Engineer: A phenylalanine on one helix of this bacterial DUF5615 domain-containing protein touches four light-chain residues of our antibody Fv.
The target is: MKFVVDAHLPRRLCGILSSHGHEAVHTLDLPAGNATSDEVINRISLDDLRVVISKDTDFFFSHTLHGRPWKLLLVKTGNMSTRDLCALLERNLPAIEAALESYTLVEIDRLAVKPVA
The starting design is: VH: QVQLVQSGAEVKKPGASVKVSCKASGYNITEYDMNWVRQAPRQGLEWMGMIYPGDGDTRYAQKFKDRVTMTRDTSTSTVYMELSSLRSEDTAVYYCARLAYPKDPDDRDYWGQGTLVTVSS VL: DIVMTQTPLSLSVTPGQPASISCRSSESLTLLDEYIFLYWYLHKPGQPPQLLIYLASNRASGVPDRFSGSGSGTDFTLKISRVEAEDVGVYYCMQVVKFPRTFGGGTKVEIK

Modelled complex:
Amino acid sequence: MKFVVDAHLPRRLCGILSSHGHEAVHTLDLPAGNATSDEVINRISLDDLRVVISKDTDFFFSHTLHGRPWKLLLVKTGNMSTRDLCALLERNLPAIEAALESYTLVEIDRLAVKPVA
Amino acid sequence: QVQLVQSGAEVKKPGASVKVSCKASGYNITEYDMNWVRQAPRQGLEWMGMIYPGDGDTRYAQKFKDRVTMTRDTSTSTVYMELSSLRSEDTAVYYCARLAYPKDPDDRDYWGQGTLVTVSS
Amino acid sequence: DIVMTQTPLSLSVTPGQPASISCRSSESLTLLDEYIFLYWYLHKPGQPPQLLIYLASNRASGVPDRFSGSGSGTDFTLKISRVEAEDVGVYYCMQVVKFPRTFGGGTKVEIK
């Protein structure tokens, strides 16, 4: 799968995704870096068929109300260390991949991967 | 102040096409979706689709997907809805609308005045 | 497509009396166990539709506080605490949880 990882999530996530055979781009590595707008991230998602990974509920509202991004993995874990967050996502990657094949909006919290819509 | 002004009423024959315009003022159309909703006589409201004028991305209701085309011209702040292969049941008032969303600066919709399209043989 | 069912089809209300309109969806309109993607509109003859309520319970800008929305899951209610003459028209619920957006069949409110 292809992903774009929001600036508020650790770059280490991209390495983890790559080590499992995925392609990942971090928002900070885009030309505008931290100034990259949600509109640009949504366009990258639609044009390249990239799942957006973000904690920001603005992407959830945009997906539901505007139909962009193309697909969203919404991270609702609260505050976690980079290590704990990356470990959580890594051990749940098979469930995340399976859910994203059939659903365009998937949530992960500390307990479960939840297909939403 | 946000205002949406639509083109005037049209009379068409079955099989023809109609193109309704919606000119926006008071905001940057590239930042918001524009929705199209219609109402046939003695019927309810029906969502047809929407366009994001910033990039021209569209989403259509399946019912209209083969017959509707939504476009924009950002230089004139205008969006268009074209409906082809018209039938008598396409007789309706057609509205453009910018719907309220939770992160918008205000909590209100903006609707055009409506355009009556009459399809008669 | 999500089917939206409104009841009653029409109401005749004495001015100053309350009115209640029900909307039922074929699927839950709640996402993330928190957000309810239901809108309420008033459509008066010769005017475009007017947004009353968004996300089930939030009044749109400029809407009087006699209008309130409630409900969850698949069952929703619009209440008008005291019907006034300017409230006459057809009321619609609309879901915005999935594409295509779908409206209820409408509830006509009249003054008797």

Analyst: That is F60, and it shares the site with F61, L65 and H66. Target residues have no prefix, H: and L: mark the antibody's heavy and light chains, and numbering is sequential along each chain. All structures and binding outcomes here are computed predictions, not measurements.

Engineer: What happens with H:M50Y and L:Y35T?

Analyst: A predicted loss. The new tyrosine hydrogen-bonds to the H66 backbone, but H:R59 and L:F99 let go of G67. L:T35 still touches F60 and F61, though without a ring to lay against them. Either change could be responsible.

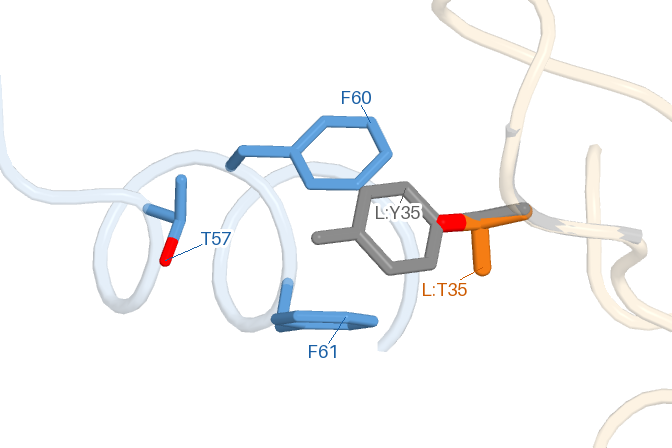
L:Y35T beside T57, F60 and F61, with the old side chain gray, the new one orange and the target blue. In every panel, a dashed line is a polar contact in that particular model; the text goes by what most predictions agree on, which may be fewer bonds.

Engineer: And H:Y101F with L:R101L?

Analyst: Also a predicted loss. H:F101 keeps its ring against L65 and H66 but drops the hydrogen bond to the L65 backbone. Leucine cannot replace the bonds from L:R101 to the T64 and L65 backbone, so both changes remove polar anchors.

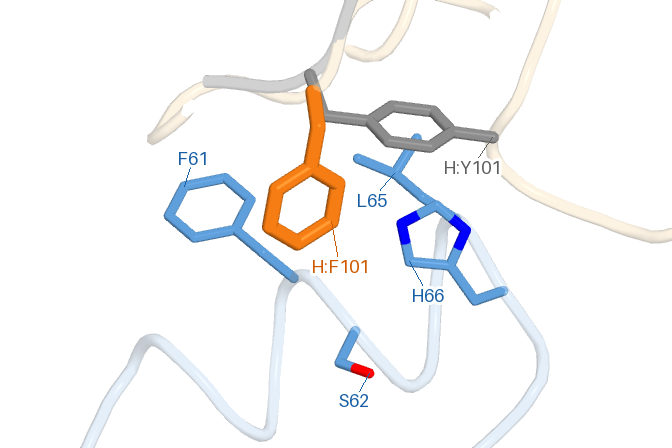
H:Y101F with F61, S62, L65 and H66.

Engineer: What about L:L32D alone?

Analyst: The prediction is a loss. Leucine lies against F60, L74 and V116, and aspartate keeps only F60 of those. It forms a salt bridge with K76, but that probably cannot offset the lost hydrophobic contact and the nearby negative charge of E107.

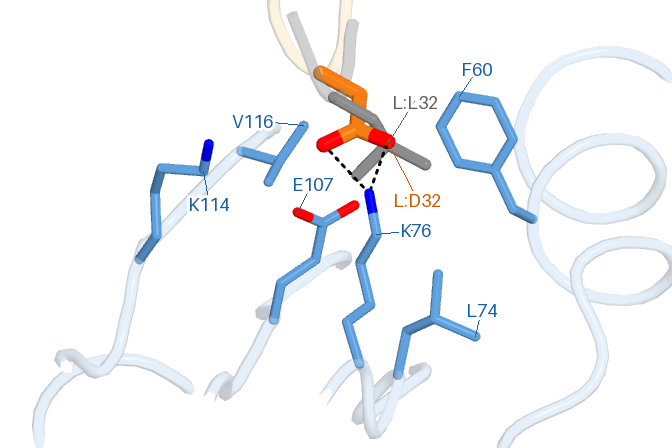
L:L32D among F60, L74, K76, E107 and V116.

Engineer: How do L:I36T and L:V96L fare?

Analyst: They bring a predicted gain, and this becomes the working design. L:L96 meets L65 as valine does, and its extra length may fit more snugly. Neither L:I36 nor L:T36 has a stable target contact, but the credit cannot be divided.

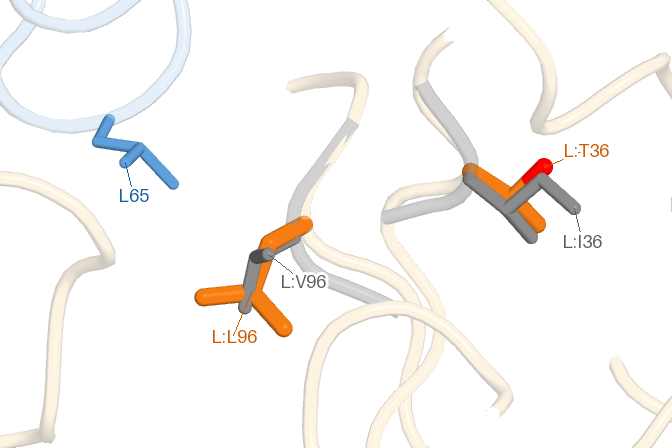
L:V96L and L:I36T, shown with L65.

Engineer: What does H:D107P do?

Analyst: It gives a predicted gain and joins the working design. Neither residue holds the target directly, but in the same loop H:Y101 picks up F61 and moves its backbone hydrogen bond from L65 to S62. Proline may favor a loop shape that suits the helix.

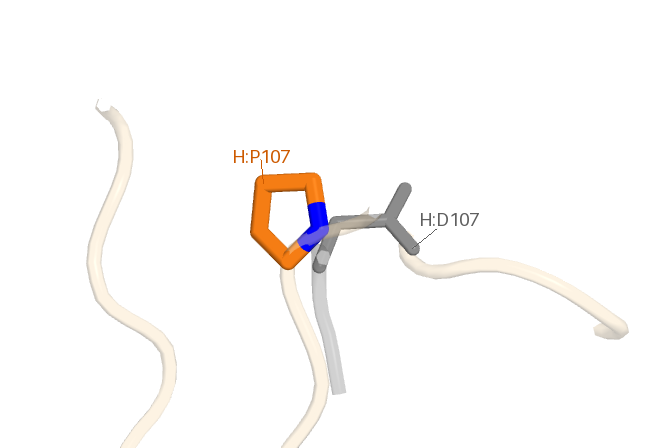
H:D107P, with no target residue near enough to draw.

Engineer: And H:D57Y together with L:F37H?

Analyst: A large predicted loss, with no reliable placement of the antibody. In the working design, H:D57 forms a salt bridge with R68, while L:F37 nestles among F60, F61, T64 and L65. Losing the charge, making that ring polar, or both could explain it.

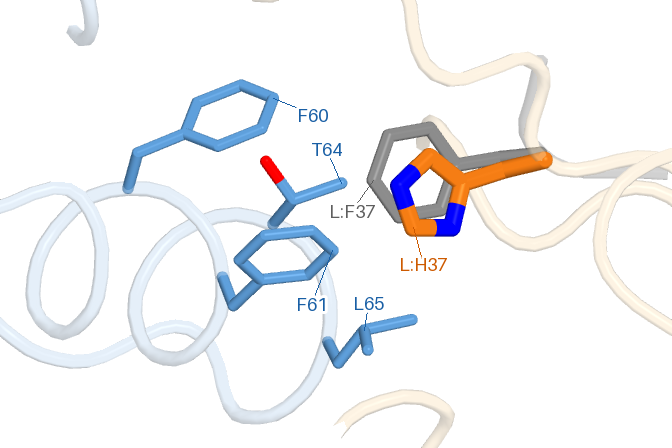
L:F37H laid onto the earlier design's pose, beside F60, F61, T64 and L65.

Engineer: What comes of L:L31Y and L:L32I?

Analyst: The predicted loss is large. Tyrosine adds T64, L105 and A117 to the contacts with F60 and V116. Isoleucine gives up V116 but gains a backbone hydrogen bond with K76. These contacts do not explain the result.

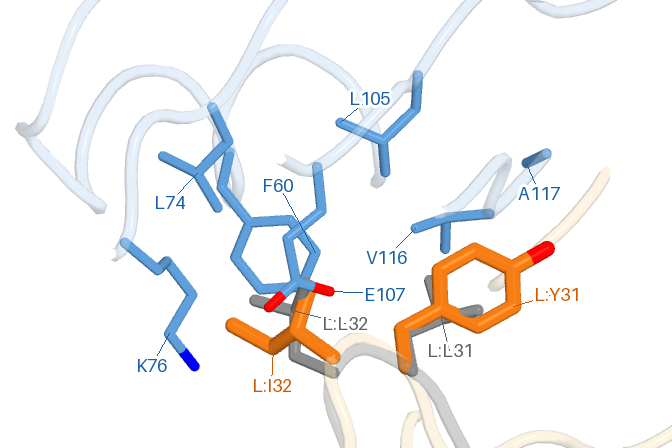
L:L31Y and L:L32I among F60, L74, K76, L105, V116 and A117.

Engineer: What about H:Y101F by itself?

Analyst: Essentially no predicted change, so tyrosine stays. The ring still touches F61, L65 and H66, and the hydroxyl's bond to S62 seems dispensable. That points to L:R101L in the earlier paired loss, although the working design differs now.

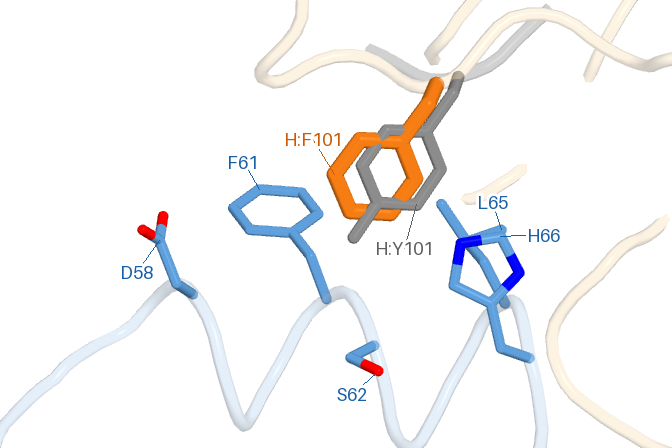
H:Y101F near D58, F61, S62, L65 and H66.

Engineer: How about H:Y52F with L:L96H?

Analyst: That design shows a predicted loss. The new residues keep their respective contacts with R68 and L65, while R68 trades salt bridges with H:D55 and H:D57 for one with H:D33. Polar histidine may suit L65 poorly, but its effect is not isolated.

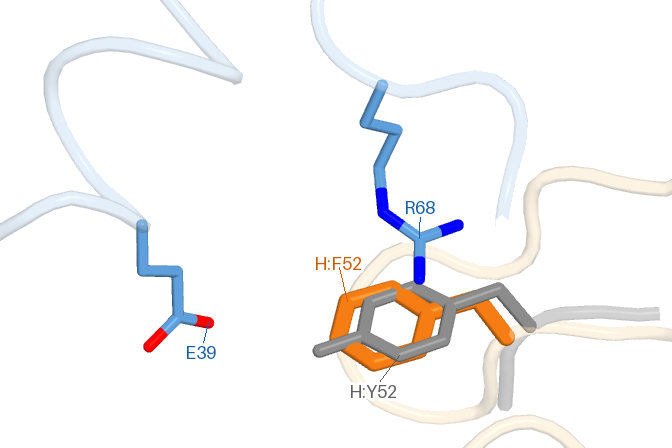
H:Y52F beside E39 and R68.

Engineer: And H:M50L plus H:K103R?

Analyst: The prediction is about level, and neither is kept. Leucine loses methionine's contact with H66. Arginine, like lysine, pairs with D58 and rests against F61, which suggests that either long, positive side chain can serve.

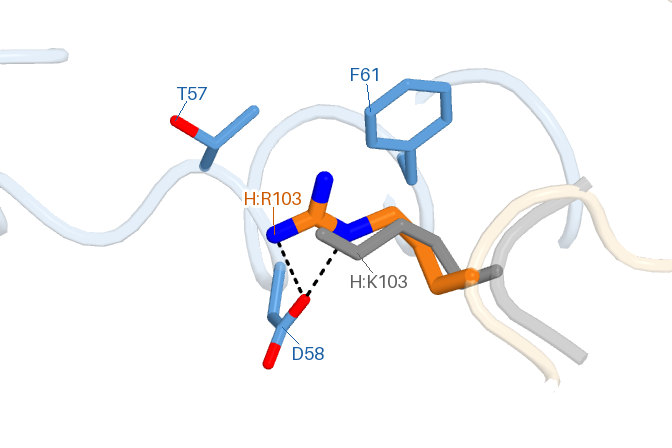
H:K103R with T57, D58 and F61.

Engineer: Where do H:M50N and H:Y101W lead?

Analyst: To a predicted loss. Asparagine leaves H66, tryptophan touches S62 without the hydrogen bond, and H:D33 loses its bond to H66. Earlier designs tolerate the first two effects, so tryptophan's bulk or asparagine's polarity may matter more.

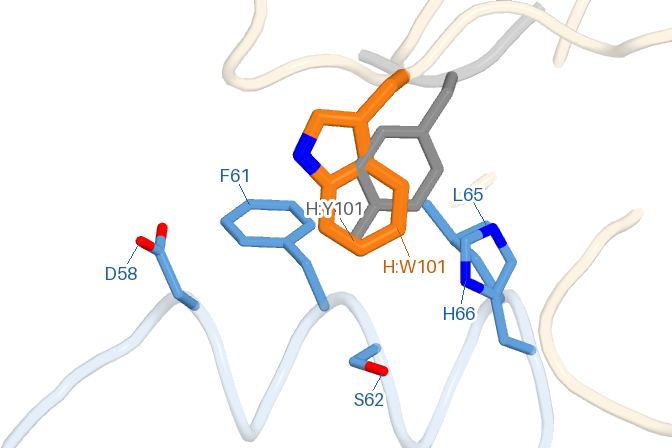
H:Y101W near D58, F61, S62, L65 and H66.

Engineer: What does L:F37Q do on its own?

Analyst: It causes a large predicted loss, leaving no dependable bound arrangement. Flexible, polar glutamine presumably cannot replace a flat hydrophobic ring amid F60, F61, T64 and L65. This also makes L:F37H a plausible cause of its design's loss.

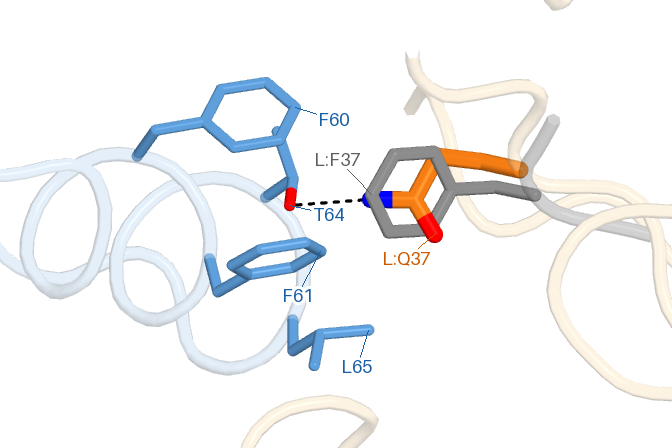
L:F37Q with F60, F61, T64 and L65.

Engineer: And H:K103H with L:L32T?

Analyst: Another large predicted loss. Histidine reduces the D58 salt bridge to a hydrogen bond and leaves F61. Threonine gains a backbone bond with K76 but no longer reaches L74 or V116. Both shed hydrophobic contact, so both may contribute.

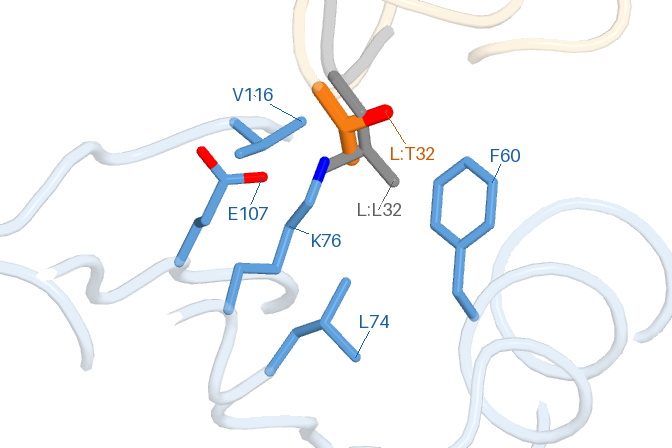
L:L32T among F60, L74, K76, E107 and V116.

Engineer: What happens with H:E31K and H:D55S?

Analyst: A predicted gain, and both enter the working design. Neither H:E31 nor H:K31 engages the target steadily. Serine gives up a salt bridge to R68, which also leaves H:D57 and pairs with H:D33, no longer bonded to H66. Less negative charge may suit a site containing E39 and D58, though the contacts offer no clear cause.

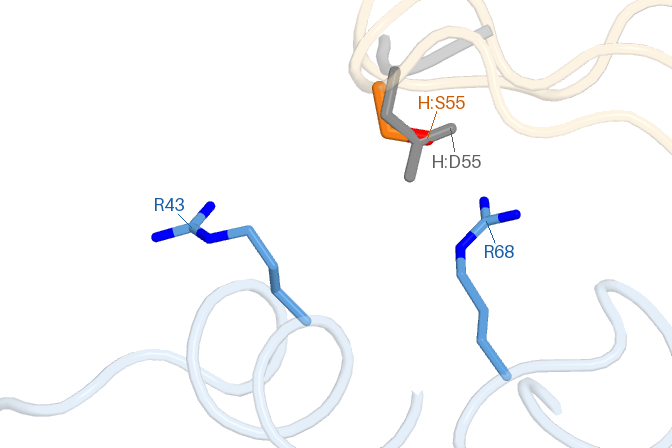
H:D55S beside R43 and R68.

Engineer: How do L:Y35W and L:R101V fare?

Analyst: They produce a large predicted loss. Tryptophan stays against F60 and F61, but valine forfeits the bonds to the T64 and L65 backbone. Both designs lacking L:R101 lose ground, which implicates those bonds, though each carries a second change.

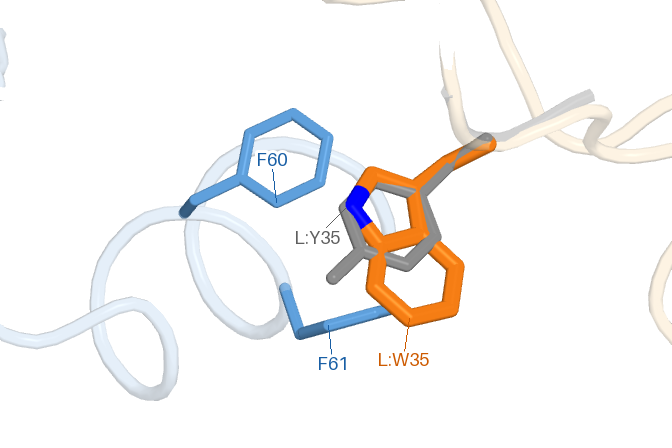
L:Y35W against F60 and F61.

Engineer: What about H:K103A and L:L96I?

Analyst: The predicted loss is again large. Short, uncharged alanine only grazes D58 and F61. Isoleucine keeps the L65 contact, while L:F99 slips off G67. The missing salt bridge is a likely cause, but isoleucine's different branching could matter too.

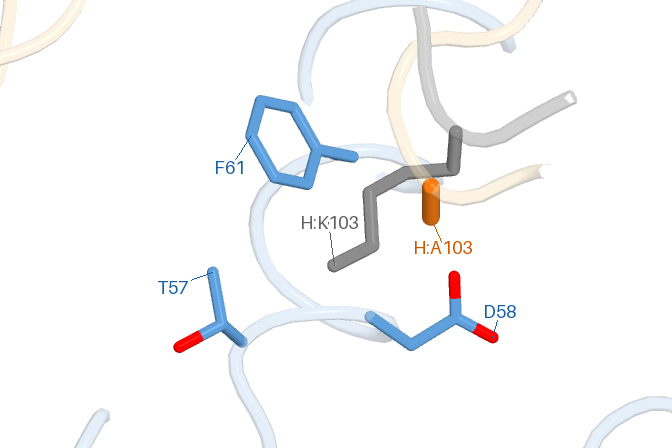
H:K103A with T57, D58 and F61.

Engineer: And H:K103P with L:Y35R?

Analyst: This design also suffers a large predicted loss. Proline touches F61 but cannot pair with D58. L:R35 retains contact with F60 and F61, yet puts a charge where an aromatic ring sits in the working design. Either could be costly.

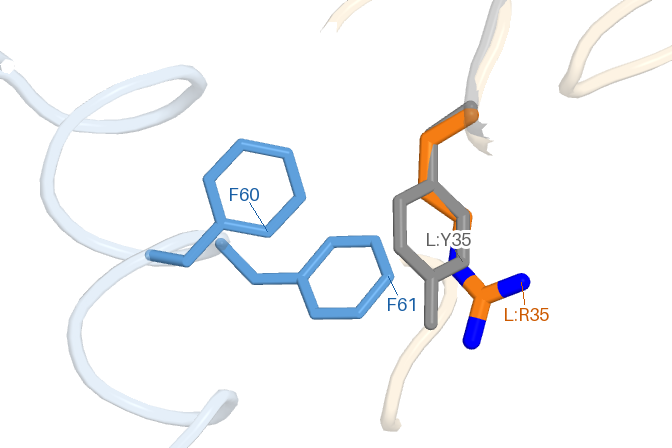
L:Y35R against F60 and F61.

Engineer: Which design comes out best overall?

Analyst: The one carrying L:I36T, L:V96L, H:D107P, H:E31K and H:D55S. It shows a large predicted gain over the start, with a confidently modelled interface.
Its sequence is: VH: QVQLVQSGAEVKKPGASVKVSCKASGYNITKYDMNWVRQAPRQGLEWMGMIYPGSGDTRYAQKFKDRVTMTRDTSTSTVYMELSSLRSEDTAVYYCARLAYPKDPDPRDYWGQGTLVTVSS VL: DIVMTQTPLSLSVTPGQPASISCRSSESLTLLDEYTFLYWYLHKPGQPPQLLIYLASNRASGVPDRFSGSGSGTDFTLKISRVEAEDVGVYYCMQLVKFPRTFGGGTKVEIK

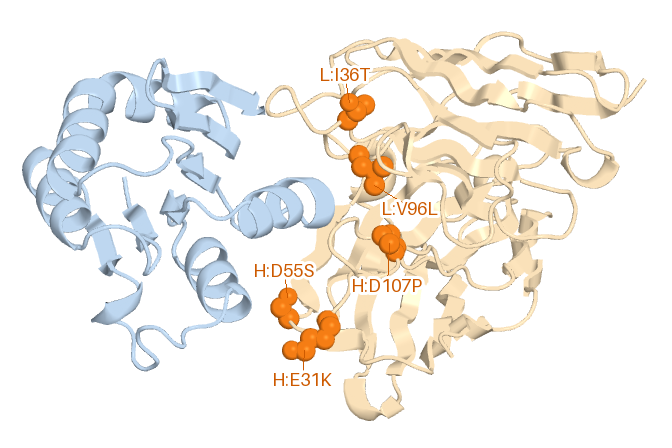
The final complex, with the target pale blue, the binder pale orange and side chains that differ from the start as orange spheres.

Engineer: So what does this target want from a binder?

Analyst: The predictions favor hydrophobic cover over F60, F61 and L65. The clearest cases are aromatic L:F37 and aliphatic L:L32, which also reaches L74 and V116. L:L31, L:Y35, L:L96, H:P102 and the ring of H:Y101 complete that cover, with phenylalanine serving about as well in place of H:Y101.

Around it, they favor a long positive side chain such as H:K103 facing D58, and L:R101 bonding to the T64 and L65 backbone, though that evidence comes from paired changes. Outside the direct contacts, they favor H:P107 and less acidic heavy-chain loops.

Avoid polar replacements in the hydrophobic cover and removal of either positive anchor. Extra contacts alone do not ensure a predicted gain.